Biochemist: The target is the DUF4269 domain-containing protein.
Target sequence: MDIYKFNNIEYLNEESSNQVQKNAYKILKENKIIEILKEFEPILAGTIPIEIDIIGSDLDICCCWKDHDDDNNKEKLISTIEKNFSSYKDFKIKKNHIVNGVETIFSEFEIDGFQFEIFCQNIPTKQQNAYRHMIIEYQILFEKGESFKNDIINLKKFGLKTEPAFAKLLNITGNPYIELLNYYKN
Starting minibinder, our first baseline: QPYYYYVQPGSDEGYVLFLKELIKDLKDLGTKSDKRRFELFKKQLKKRGVKYSEEMKKLIKEAEKIINQ
The structures and the verdicts on binding alike are computed, not measured. First trial: Y4H, in the binder's N-terminal loop. Does it compromise binding relative to the baseline?

Structural biologist: No, it's predicted to match it, so the baseline stays as it is. Y4 has no steady contact with the target in this design, and H4 only grazes the target's K168. With so little resting on the side chain, swapping one aromatic ring for another probably costs little.

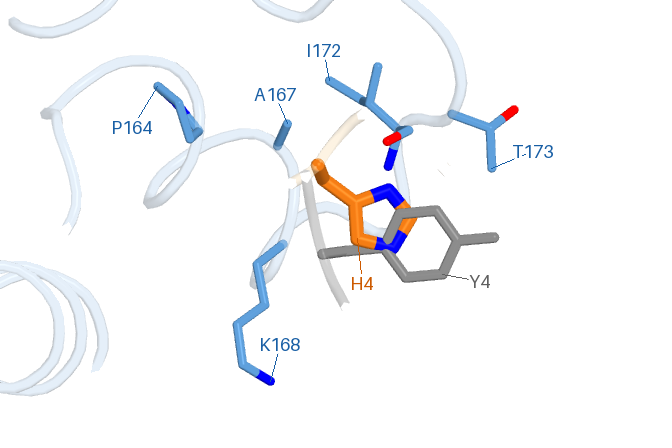
Close-up of Y4H, with the old side chain gray, the new one orange and the target's P164, A167, K168, I172 and T173 blue. Throughout, dashed lines are the polar contacts of just the one model drawn; the text counts only contacts that most of the models share.

Biochemist: Two residues along the same loop is Y6H. Predict its consequence for target engagement.

Structural biologist: Probably stronger engagement, so H6 joins the baseline. Y6 rests on the target's L160. H6 leaves it for the loop at T173 and G174, where its side chain hydrogen-bonds to the backbone of G174. The neighbors gain too: Y3 now meets N175, Y4 meets L160 and Y5 meets K168. A plausible reason is that a smaller, polar ring suits this exposed stretch of backbone.

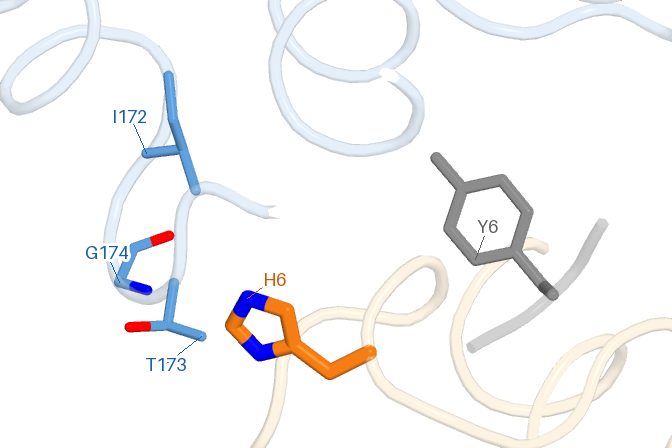
Close-up of Y6H, the old binder laid onto the new pose, with the target's I172, T173 and G174.

Biochemist: Next is D28N, near the end of the binder's helix 1. Label the variant as gain, loss or neutral with respect to binding.

Structural biologist: Loss, by prediction, and D28 stays. In the baseline, D28 sits against the target's strand residues K94 and H97. Its backbone hydrogen-bonds to K94, while its side chain packs on H97 and hydrogen-bonds to it. N28 keeps only a backbone hydrogen bond, now to H97. The binder's K32 also loses its salt bridge with the target's E110. Asparagine is close to aspartate in size but has no negative charge, which likely matters beside a lysine and a histidine.

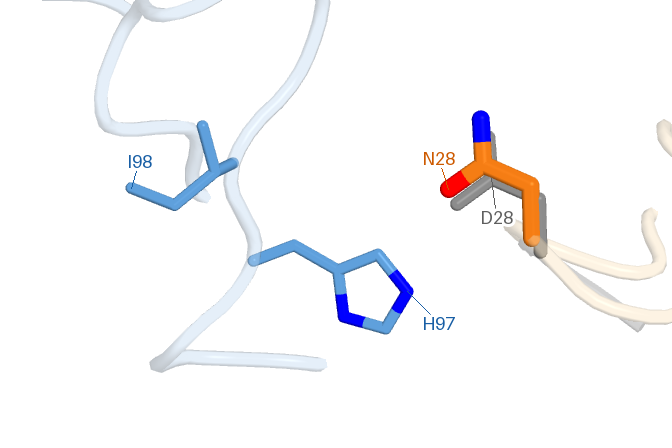
Close-up of D28N, with the target's H97 and I98.

Biochemist: Now S33H, at the start of helix 2. If it were made, would binding to the target suffer?

Structural biologist: Yes, binding would be expected to suffer badly, so S33 is kept. The position itself reveals little: serine and histidine alike make only slight contact with the target's D58 and E117. Elsewhere, H6 loses its bond to the backbone of G174, D28 no longer packs on H97, and the side chain of R36 trades the backbone of G56 for that of I55. Those shifts don't really explain so large a drop.

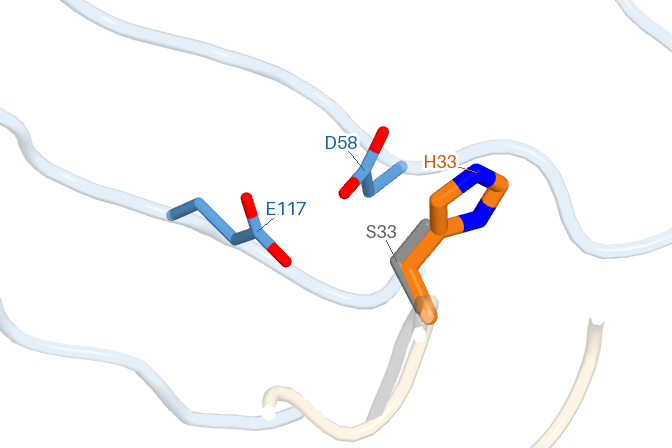
Close-up of S33H, with the target's D58 and E117.

Biochemist: One residue back is K32P. Does it compromise binding relative to the baseline?

Structural biologist: Yes, it's predicted to compromise it severely, and K32 remains. K32 reaches an acidic patch on the target: it forms salt bridges with D90 and E110, packs on D90 and Q115, and hydrogen-bonds through its backbone to E108. P32 keeps only the packing on Q115. Proline has no charge to offer those acids, which probably accounts for much of the loss. D28 also stops packing on H97, F18 leaves L160, and H6 bonds to the backbone of I172 instead of G174.

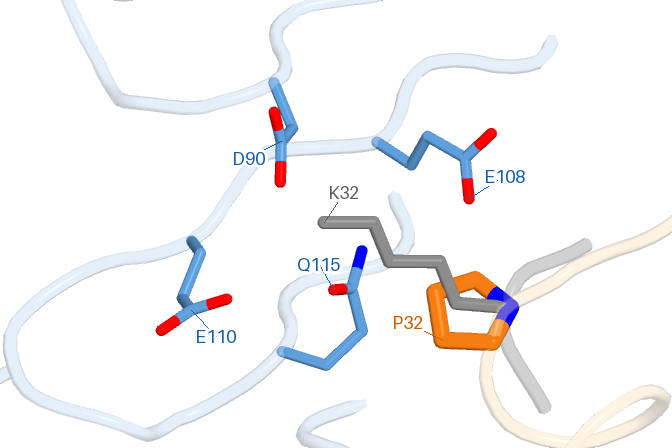
Close-up of K32P, with the target's D90, E108, E110 and Q115.

Biochemist: Back to the N-terminal loop for Y4I. Predict the consequence for target engagement.

Structural biologist: Probably weaker engagement, so Y4 stays. Since H6 came in, Y4 has been packing on the target's L160 and P164. I4 finds no lasting contact there. Its neighbors loosen as well: Y3 comes away from G174 and P176, and Y5 from A167. Isoleucine is greasy but has no aromatic ring, and is perhaps too small to hold the same surface.

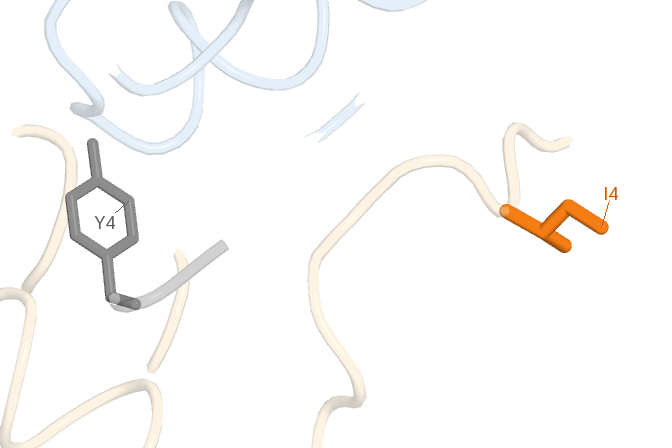
Close-up of Y4I, the old binder laid onto the new pose, with no target residue near enough to be drawn.

Biochemist: Next door is Y3Q. Gain, loss or neutral with respect to binding?

Structural biologist: A large loss, by prediction, and Y3 is kept. In the baseline, Y3 packs on the target's G174, N175 and P176. Q3 holds none of them. Y4 also leaves L160, and Y5 leaves P164 and A167. Glutamine is polar and has no ring, so it likely makes a poor substitute for tyrosine's broad packing face.

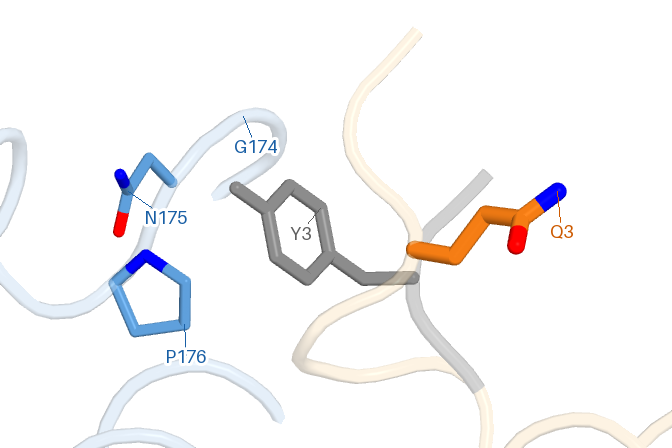
Close-up of Y3Q, with the target's G174, N175 and P176.

Biochemist: Then F41E, midway along helix 2. If it were made, would binding to the target suffer?

Structural biologist: Yes, binding would be expected to suffer heavily, so F41 stays. F41 packs on the target's F158, and the two residues also share a backbone-to-backbone hydrogen bond. The model can't place E41 with any confidence. A negative charge is probably a bad match for the aromatic face of F158.

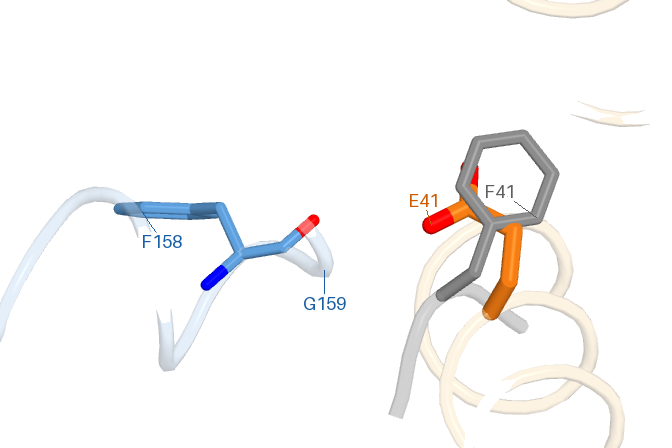
Close-up of F41E, with the target's F158 and G159.

Biochemist: The next trial pairs two edits in helix 2, K32R/D34E. Does the pair compromise binding relative to the baseline?

Structural biologist: Yes, it's predicted to compromise it badly, and both original residues stay. K32 has its salt bridges to the target's D90 and E110, whereas D34 only brushes K161. In the variant, neither new side chain has a position the model trusts. Each edit preserves its charge, so charge alone can't explain the result. Nor can we tell which edit does the damage, because they were made together.

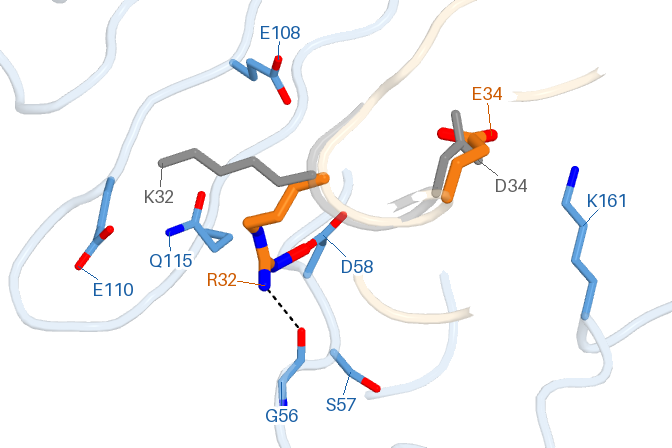
Close-up of K32R/D34E, with the target's G56, S57, D58, E108, E110, Q115 and K161.

Biochemist: Position 4 again, this time Y4L. Predict the consequence for target engagement.

Structural biologist: Probably weaker engagement, so Y4 remains. L4, like I4, keeps no steady hold where Y4 packs on the target's L160 and P164. Y5 loses its packing on A167 and K168 and its side chain's bond to the backbone of G174. There are gains: H6 bonds to the backbone of I172, Q8 meets K168 and P9 meets F158. They evidently don't compensate in the prediction. Both aliphatic replacements fall short, which suggests the aromatic ring matters here.

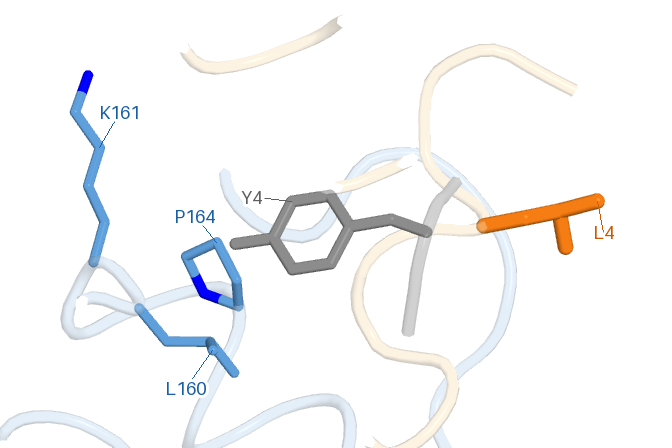
Close-up of Y4L, with the target's L160, K161 and P164.

Biochemist: Now R37K, in helix 2. Label it gain, loss or neutral with respect to binding.

Structural biologist: A large loss, by prediction, and R37 stays. R37 packs on the target's G159 and K161, even though K161 carries the same positive charge. K37 has no confidently modelled position. Lysine keeps the charge but lacks arginine's broad, flat end group, so the packing may be what counts.

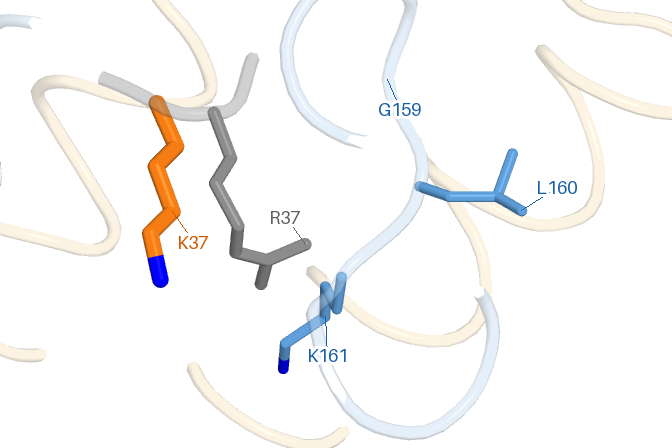
Close-up of R37K, with the target's G159, L160 and K161.

Biochemist: Over to helix 1 for F18N. If it were made, would binding to the target suffer?

Structural biologist: Yes, binding would be expected to suffer greatly, so F18 is kept. F18 packs on the target's G159 and L160, while N18 makes only faint contact with them. E21 picks up a hydrogen bond to the target's Y177, but Y4 leaves L160, and Y5 loses both A167 and its bond to the backbone of G174. Asparagine is smaller and polar, probably a poor filler for a greasy contact.

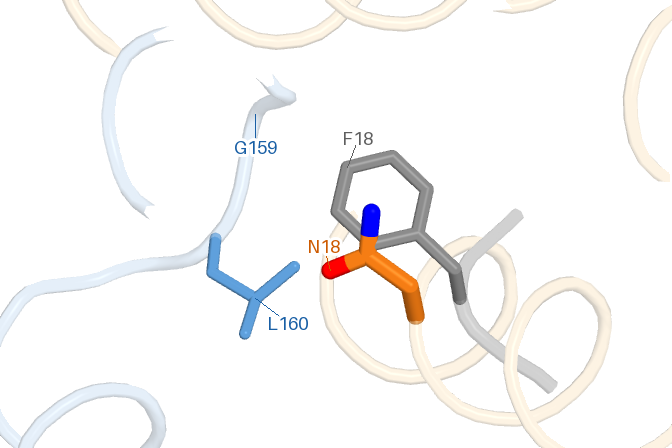
Close-up of F18N, with the target's G159 and L160.

Biochemist: Position 37 returns with R37Q, which removes the positive charge near the target's K161. Does it compromise binding relative to the baseline?

Structural biologist: Yes, it's predicted to compromise it severely, and R37 stays. Q37, like K37, can't be placed with confidence. Relieving the like charge doesn't rescue the design, and keeping it with lysine doesn't either. Both replacements lose arginine's packing on G159 and K161, which is the likelier common cause.

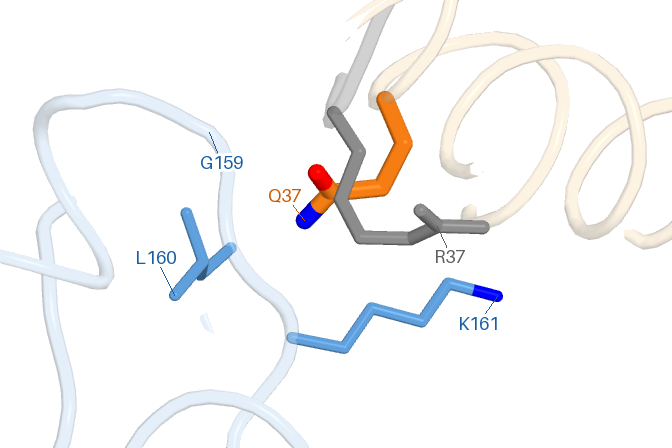
Close-up of R37Q, with the target's G159, L160 and K161.

Biochemist: Another pair, Q44A/E55K: the first is in helix 2, the second in helix 3. Predict the consequence for target engagement.

Structural biologist: Probably stronger engagement, so both edits enter the baseline. A44 still packs on the target's F158, as Q44 does, and L45 beside it now packs there too. Position 55 has no steady target contact before or after. H6 loses its side-chain bond to the backbone of G174. The small, nonpolar alanine may suit F158, but the edits came together, so neither can claim the credit.

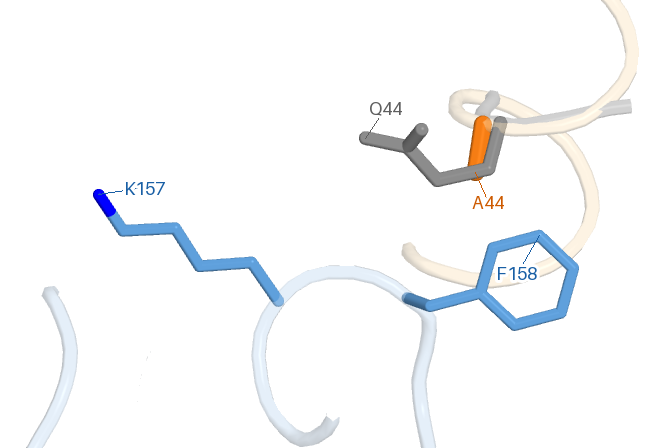
Close-up of Q44A from the Q44A/E55K pair, with the target's K157 and F158.

Biochemist: Still in helix 2, L40V. Gain, loss or neutral with respect to binding?

Structural biologist: A large loss, by prediction, so L40 stays. L40 packs on the target's G159, but V40 only skims K157, F158 and G159. Y15 also comes off F158 and F18 off L160, while the backbone bond of D28 moves from K94 to H97. Valine is just as greasy but shorter, and that missing reach is a likely factor.

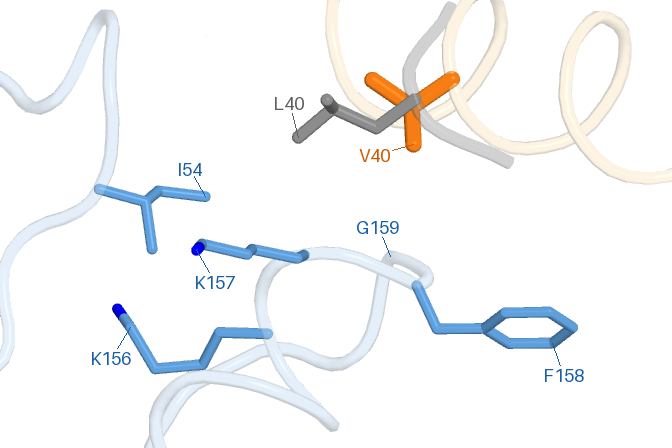
Close-up of L40V, with the target's I54, K156, K157, F158 and G159.

Biochemist: Next, P9L, in the loop leading to helix 1. If it were made, would binding to the target suffer?

Structural biologist: No, binding would be expected to improve, and L9 joins the baseline. P9 does little more than graze the target's K168. L9 packs on F158 and L160, a greasy surface that probably welcomes its larger nonpolar side chain. The loop also rearranges: Y4 takes over the packing on G174, N175 and P176 that Y3 had provided.

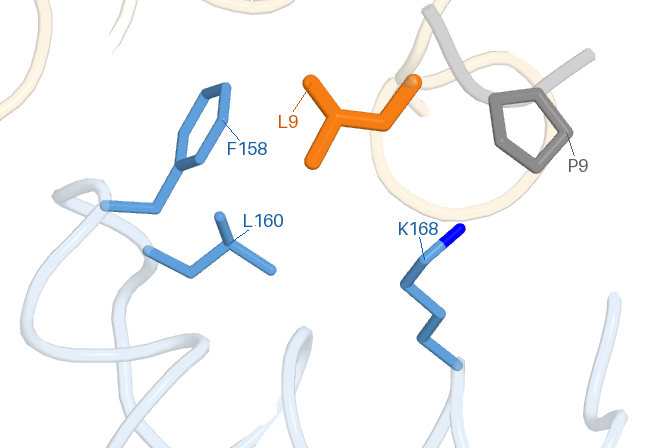
Close-up of P9L, the old binder laid onto the new pose, with the target's F158, L160 and K168.

Biochemist: Finally, H6F, at a position already edited once. Does it compromise binding relative to the baseline?

Structural biologist: Yes, it's predicted to compromise it, so H6 stays. By now H6 packs on the target's P164, A167, K168 and P176, bonds through its side chain to the backbone of I172, and bonds through its own backbone to K168. F6 keeps no steady contact. Y4 also leaves N175, and Y5 loses its bond to the backbone of K161. Phenylalanine keeps a ring, but its side chain can't hydrogen-bond, which probably counts against it.

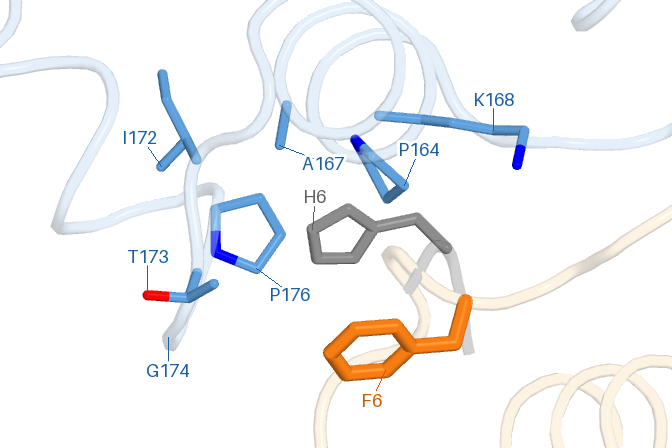
Close-up of H6F, with the target's P164, A167, K168, I172, T173, G174 and P176.

Biochemist: So which design comes out best overall?

Structural biologist: The one carrying Y6H, Q44A/E55K and P9L, which is predicted to bind far better than the start.
Final design: QPYYYHVQLGSDEGYVLFLKELIKDLKDLGTKSDKRRFELFKKALKKRGVKYSEKMKKLIKEAEKIINQ

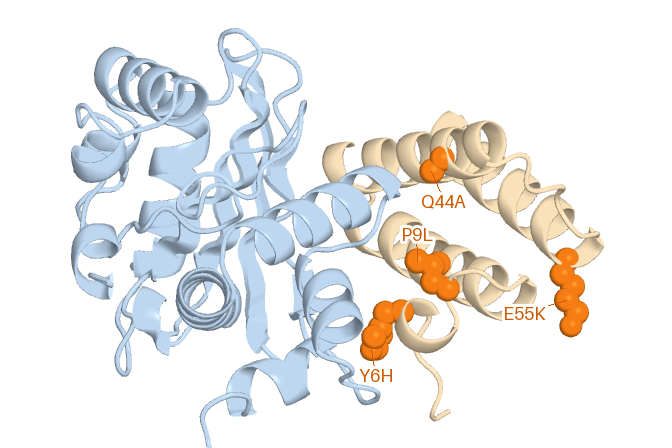
The whole final complex, target pale blue and binder pale orange, with the side chains that differ from the start as orange spheres.

Biochemist: What does this target want from a binder, then?

Structural biologist: The predictions favor greasy side chains around the target's F158, G159 and L160. F41 and F18 fill that role, L40 needs its full length, and L9 adds to it. Avoid charge at 41, a small polar residue at 18 and a shortened side chain at 40. Alanine at 44 is compatible with F158, though its own contribution is unproven because E55K came with it.

R37 belongs beside G159 and K161, since neither lysine nor glutamine replaces it. At the acidic patch of D90 and E110, keep K32 and avoid proline. Arginine there remains an open question, having been tried only alongside D34E. Near K94 and H97, keep the negative charge of D28. Leave S33 small, although the contacts don't say why histidine does so poorly.

In the N-terminal loop, position 6 favors histidine, which can both pack and hydrogen-bond, over tyrosine or phenylalanine. Position 4 favors an aromatic ring over isoleucine or leucine. Histidine matched tyrosine there, but only in the starting design, before Y4 had steady contacts. Y3 mattered greatly when it was packing on G174, N175 and P176. Y4 has since taken over that surface, so how much Y3 still matters is untested.